Designing a nanobody against a PTS EIIA domain

A protein surface that mixes hydrophobic side chains with charges of both signs poses a chemical problem: a binder has to cover the greasy parts without stranding polar groups away from water. The site on this PTS EIIA type-2 domain-containing protein from Geodermatophilaceae was such a surface. All structures and binding effects described here were computed, and none was measured.

Target sequence: MIGTLTDDLVLVHPAVSDRAALLRLMAEHAHRAGRVHDTFADAVVEREGRFPTGLPTAVPSAIPHTDAGHVVSAGAVVALLAEPVTFVEMGSSDREVAARLVVMLLVQDPDQQVTALGEVIAALQDPALADRLATVEHPGDLVRALRPEGAVGPA

Starting nanobody: EVQLVESGGGLVQPGGSLRLSCAASGRTSSILIMAWFRQAPGQEREFVAGIYVITGNTLYADSVRGRFTNSRDNSKNTLYLQMNSLRAEDTAVYYCAAKYLFLDLDPDDESSYQYWGQGTLVTVSS

Residues are numbered sequentially along each chain, not by an antibody scheme. All substitutions were in the nanobody's binding loops, CDR1 to CDR3.

1. Changing Leu32 to Gln, Asn57 to Met and Tyr100 to His made predicted binding much weaker than at the start. Leu32 had touched target Ile121, Asn57 had hydrogen-bonded to target Glu89, Arg95 and the Met90 backbone, and Tyr100 had bonded to target Asp111. No reliable pose emerged, and no single substitution could be blamed.

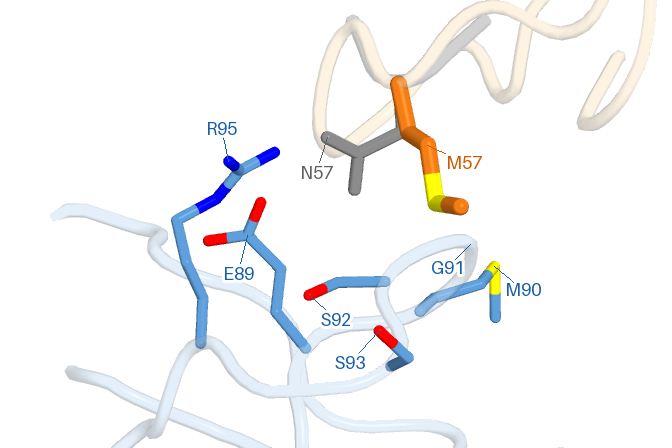
Asn57 to Met, overlaid on the earlier pose near target Glu89, Met90 and Arg95, with the old side chain gray, the new one orange and target residues blue. Only one of the repeated predictions is pictured each time, with dashes for its possible hydrogen bonds; the text counts only contacts that most of the models share.

2. With Leu32 to Trp, Asn57 to Asp and Leu101 to Ile, predicted binding was weaker. Trp32 still met target Ile121, while position 101 traded target His65 and Leu117 for Ile63 and Met90. Asp57 formed a salt bridge with target Arg95, but lost the backbone bond and sat near negative target Glu89, a plausible cost.

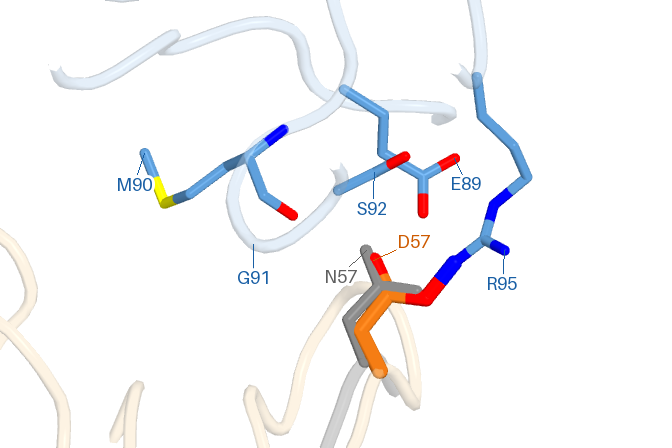
Asn57 to Asp beside target Glu89, Gly91 and Arg95.

3. Ile54 to Val, in CDR2, left predicted binding about the same. Both side chains lay against target Leu55 and Gln125, so isoleucine's extra carbon apparently added little. The starting design remained the running best.

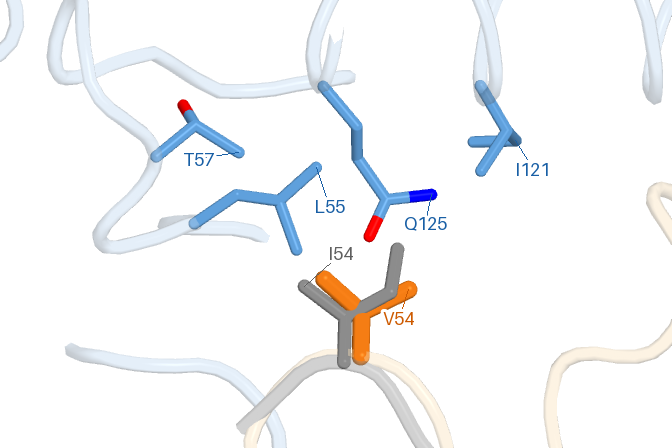
Ile54 to Val near target Leu55, Ile121 and Gln125.

4. Thr55 to Trp, also in CDR2, weakened predicted binding greatly. Threonine had nestled against target Pro56, Glu89 and Met90 and hydrogen-bonded to the Met90 backbone. The variant could not be placed with confidence, perhaps because the bulky indole did not fit.

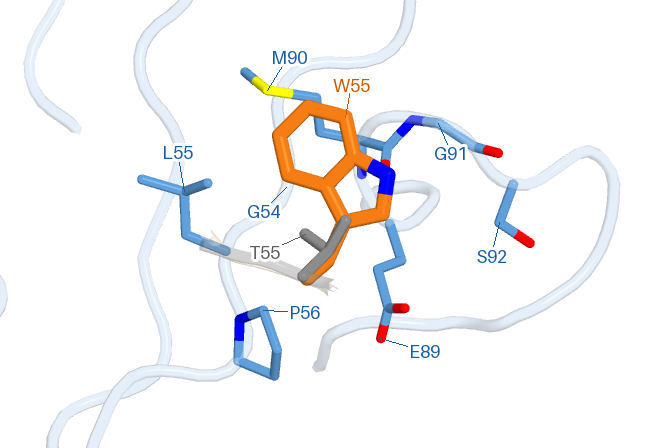
Thr55 to Trp, overlaid on the earlier pose near target Pro56, Glu89 and Met90.

5. After Phe102 to Asp, in CDR3, predicted binding was essentially unchanged. Contact with target His65 gave way to a hydrogen bond from the nanobody backbone to target Arg47, possibly an even trade. The substitution was not kept.

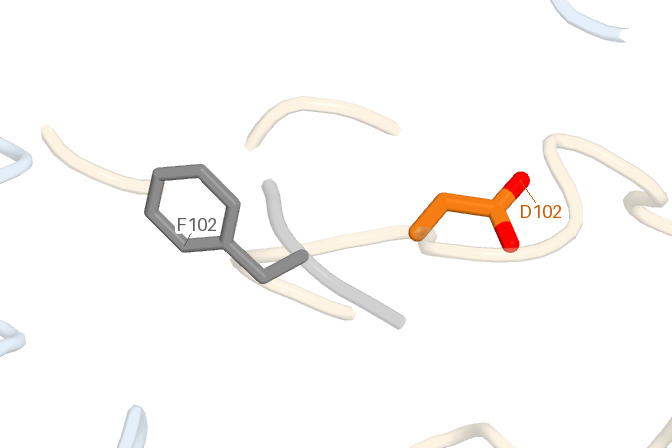
Phe102 to Asp, with the earlier nanobody overlaid on the new pose.

6. Thr55 to Arg gave much weaker predicted binding. As with tryptophan, no dependable pose was found. Two large, chemically different replacements had now fared alike, suggesting that the space beside target Met90 suited a small side chain.

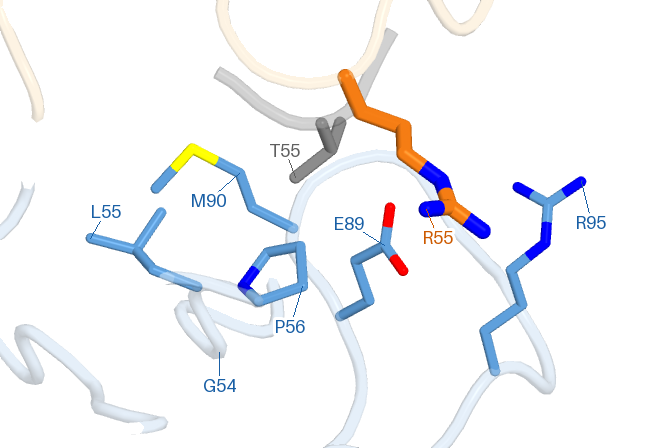
Thr55 to Arg near target Pro56, Glu89, Met90 and Arg95.

7. Leu105 to Gly, in CDR3, strengthened predicted binding, and this design became the running best. Leucine had rested on target Phe51, whereas glycine only grazed target Arg47. Nanobody Ile54 also lost target Gln125, and nanobody Asp104 approached the like charge of target Asp67. These contacts did not explain the gain, though glycine may have let the loop relax.

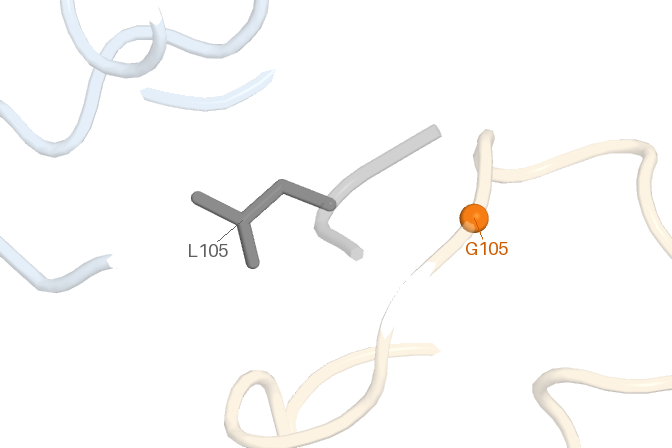
Leu105 to Gly, with the earlier nanobody overlaid on the new pose.

8. Tyr52 to Met, in CDR2, left predicted binding far weaker than in the running best. Methionine still touched target Met90 and Gly91, although nanobody Tyr100 lost a bond to the backbone of target Asp111. A flat, rigid ring may have covered the target's glycine better than a flexible chain could.

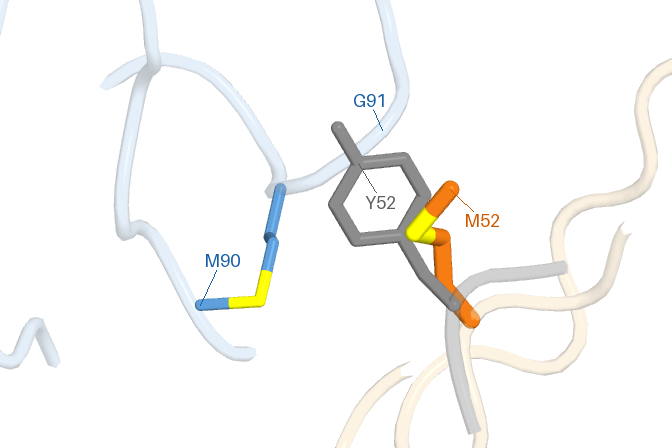
Tyr52 to Met beside target Met90 and Gly91.

9. Combining Ser30 to Phe, Phe102 to Ile and Asp106 to Ala weakened predicted binding. Phe30 made fuller contact with target Val114 and Gly118, but position 102 shifted from target Val107 and Pro110 to His65 and Met90. Ala106 gave up a salt bridge with target Arg50. Either change might have outweighed the added packing.

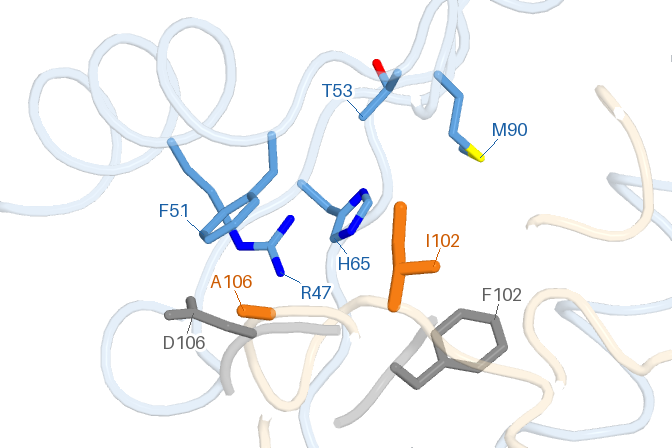
Phe102 to Ile and Asp106 to Ala near target Phe51, His65 and Met90.

10. When Tyr52 to Ser, Asn57 to Leu and Asp106 to Asn came together, predicted binding was much weaker. The pose was uncertain, but the design had removed the ring over target Gly91, the amide beside target Glu89 and Arg95, and the charge paired with target Arg50. Their separate costs were unknown.

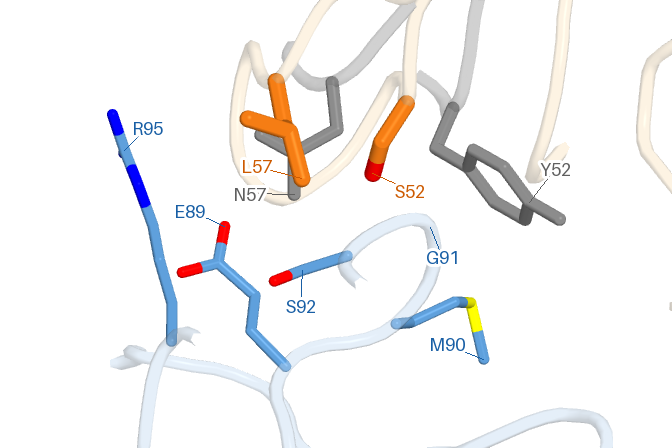
Asn57 to Leu and Tyr52 to Ser near target Glu89, Met90, Gly91 and Arg95.

11. Leu32 to Asn, Ile54 to Phe and Tyr100 to Thr produced stronger predicted binding, and all three were carried forward. Phe54 lay against target Met90 and Ile121, while Asn32 left Ile121 and Thr100 made no lasting contact. In CDR1, Arg27 and Ser29 gained hydrogen bonds to the backbones of target Asp111 and Val114, respectively. The smaller residues may have let that loop settle closer, but no substitution was tested alone.

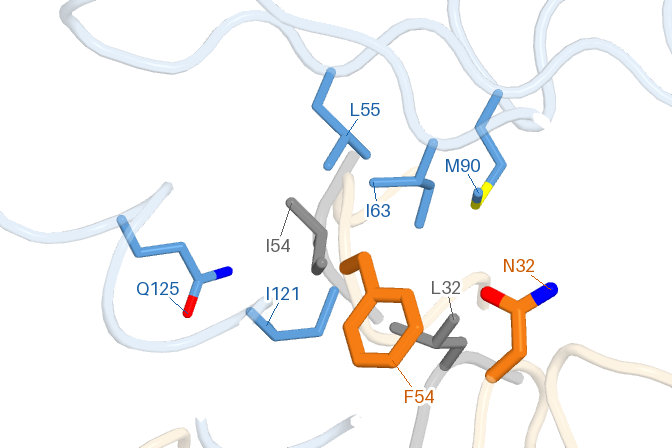
Ile54 to Phe and Leu32 to Asn near target Leu55, Met90 and Ile121.

12. Phe102 to Tyr sharply weakened predicted binding. Phenylalanine had sat among target Val107, Pro110 and Leu117. Tyrosine gained a bond to the Pro110 backbone but left Val107, and hydrogen bonds from nanobody Arg27, Ser29 and Leu101 disappeared. Accommodating a hydroxyl in this hydrophobic patch probably shifted both loops.

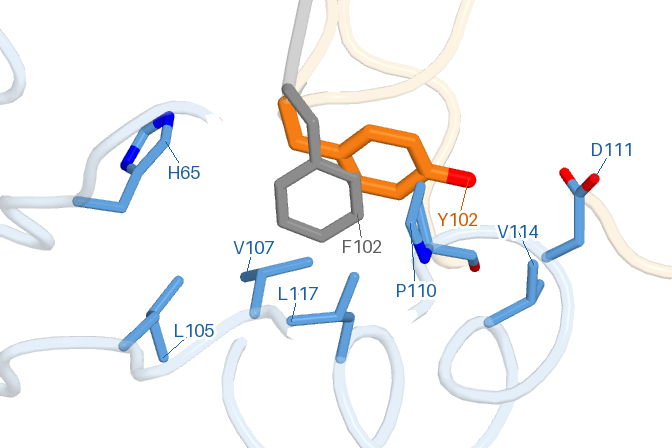
Phe102 to Tyr among target Val107, Pro110 and Leu117.

13. With Ser29 to Asp, in CDR1, predicted binding grew stronger, giving a new running best. A hydrogen bond to the backbone of target Val114 was replaced by packing against Val114 and Gly118 on the target helix. No salt bridge appeared, so the contacts left any role for the charge unexplained.

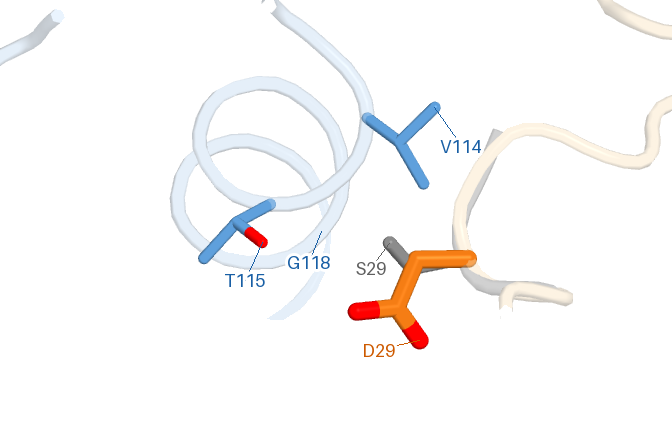
Ser29 to Asp beside target Val114, Thr115 and Gly118.

14. Phe54 to Gly made predicted binding far weaker. Without the ring that had covered target Met90 and Ile121, no convincing pose remained. Since valine had earlier stood in for isoleucine, this position seemed to accept several hydrophobic shapes but to need some bulk.

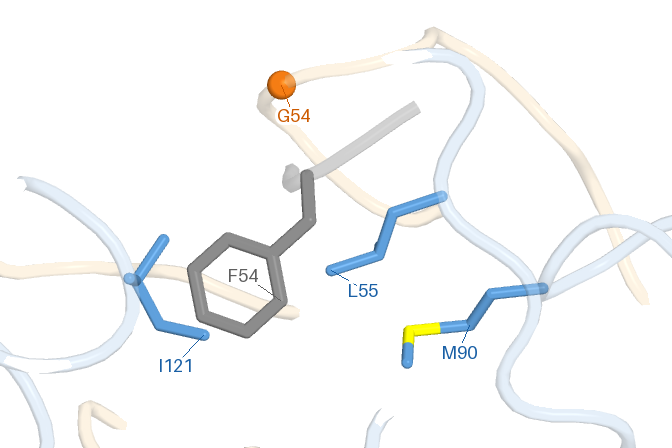
Phe54 to Gly near target Leu55, Met90 and Ile121.

15. Asn57 to His resulted in weaker predicted binding. Histidine kept a hydrogen bond to target Glu89 and touched the surrounding loop, but lost the bonds to target Arg95 and the Met90 backbone. Asparagine's compact amide, both donor and acceptor, apparently matched these partners better.

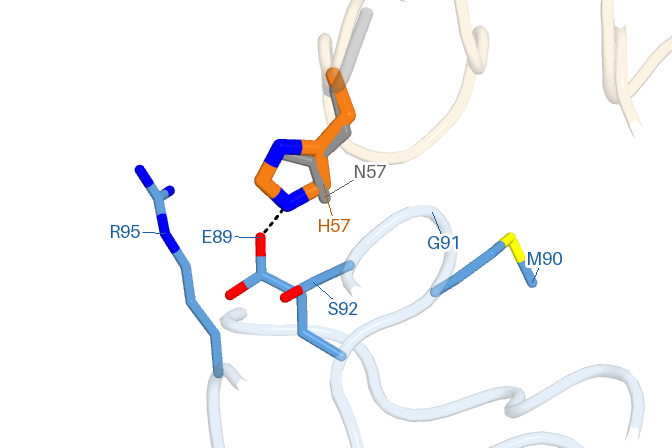
Asn57 to His beside target Glu89, Met90, Ser92 and Arg95.

16. For Asp29 to Ser, Phe54 to Ile and Phe102 to Leu together, predicted binding was much weaker. Ser29 only brushed target Gly118, and Ile54 exchanged target Met90 for Leu55. Leu102 retained phenylalanine's partners and added target His65. Undoing two retained substitutions may have mattered, but leucine's share could not be separated.

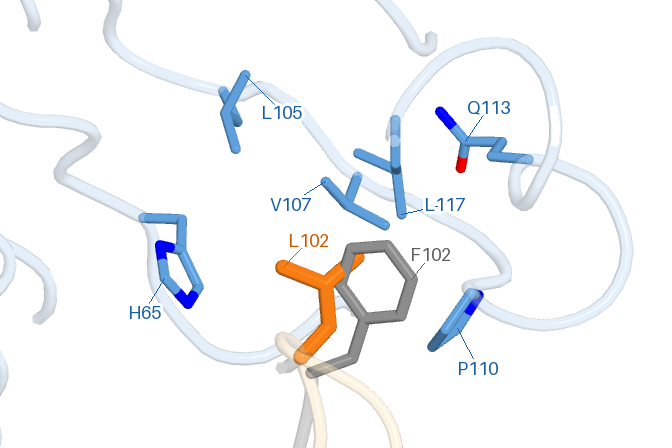
Phe102 to Leu among target His65, Val107, Pro110 and Leu117.

17. Asp29 to Trp weakened predicted binding by a wide margin. Tryptophan touched target Gly118 but not Val114. Nanobody Arg27, Ser30 and Leu101 also lost contacts with target Asp111, Val114 and Leu117, respectively, suggesting that the large ring pushed the nanobody away from the helix.

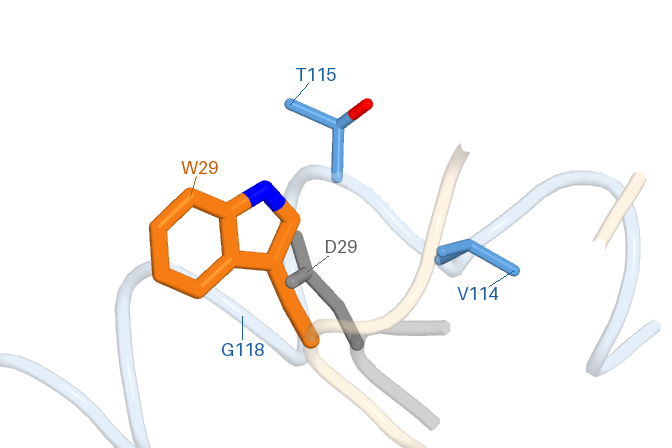
Asp29 to Trp beside target Val114, Thr115 and Gly118.

18. Following Asn32 to Ser, in CDR1, predicted binding was far weaker. Asparagine had only skimmed target Met90 and serine had no stable partner, so direct contacts hardly explained the drop. Nanobody Asp29 lost its contact with target Val114, hinting that Asn32 had helped shape the loop.

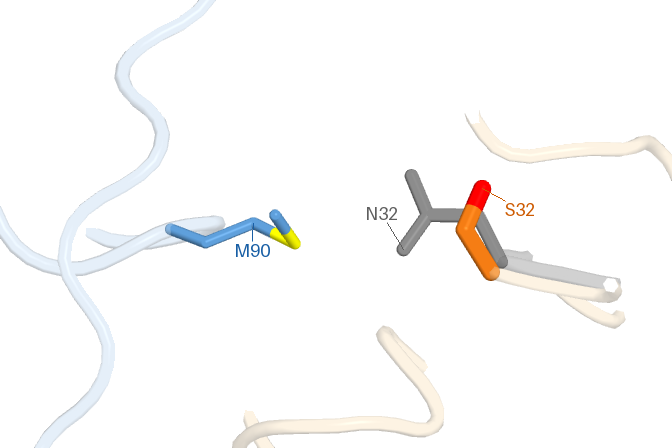
Asn32 to Ser near target Met90.

The best overall was design 13, with far stronger predicted binding than the start and a confidently modelled interface. It carried Ser29 to Asp, Leu32 to Asn, Ile54 to Phe, Tyr100 to Thr and Leu105 to Gly.

Final nanobody: EVQLVESGGGLVQPGGSLRLSCAASGRTDSINIMAWFRQAPGQEREFVAGIYVFTGNTLYADSVRGRFTNSRDNSKNTLYLQMNSLRAEDTAVYYCAAKTLFLDGDPDDESSYQYWGQGTLVTVSS

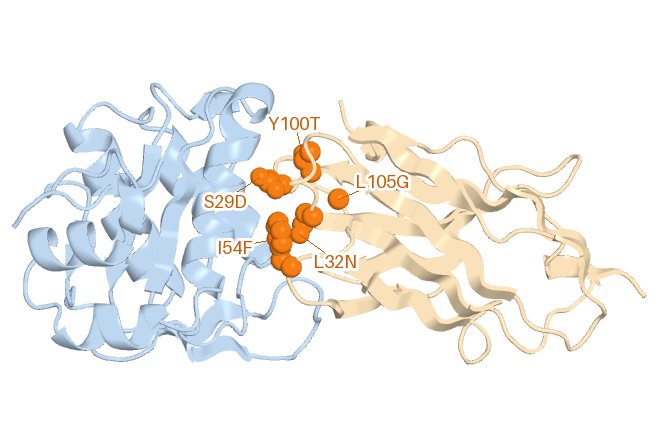
The final complex, with the target pale blue, the nanobody pale orange and side chains that differ from the start as orange spheres.

The predictions favored a close fit between CDR2 and the target loop around Met90. That meant an aromatic Tyr52 over target Gly91, a small hydrogen-bonding Thr55, and a neutral amide at 57 bridging target Glu89 and Arg95. Position 54 needed hydrophobic bulk, supplied in the best design by phenylalanine against target Met90 and Ile121.

Along the target helix, the favored CDR1 had Arg27 bonding to the backbone of target Asp111 and compact Asp29 and Ser30 against target Val114, with Asn32 retained despite its slight contact. In CDR3, hydrophobic Leu101 and Phe102 covered the patch around target Ile63, Val107 and Leu117, Asp104 paired with target Arg47, and glycine was preferred to leucine at 105. The predictions argued against bulky residues at nanobody positions 29 and 55, removing the ring at 52 or the side chain at 54, replacing either Asn32 or Asn57, and adding a hydroxyl to Phe102 once it sat in that patch.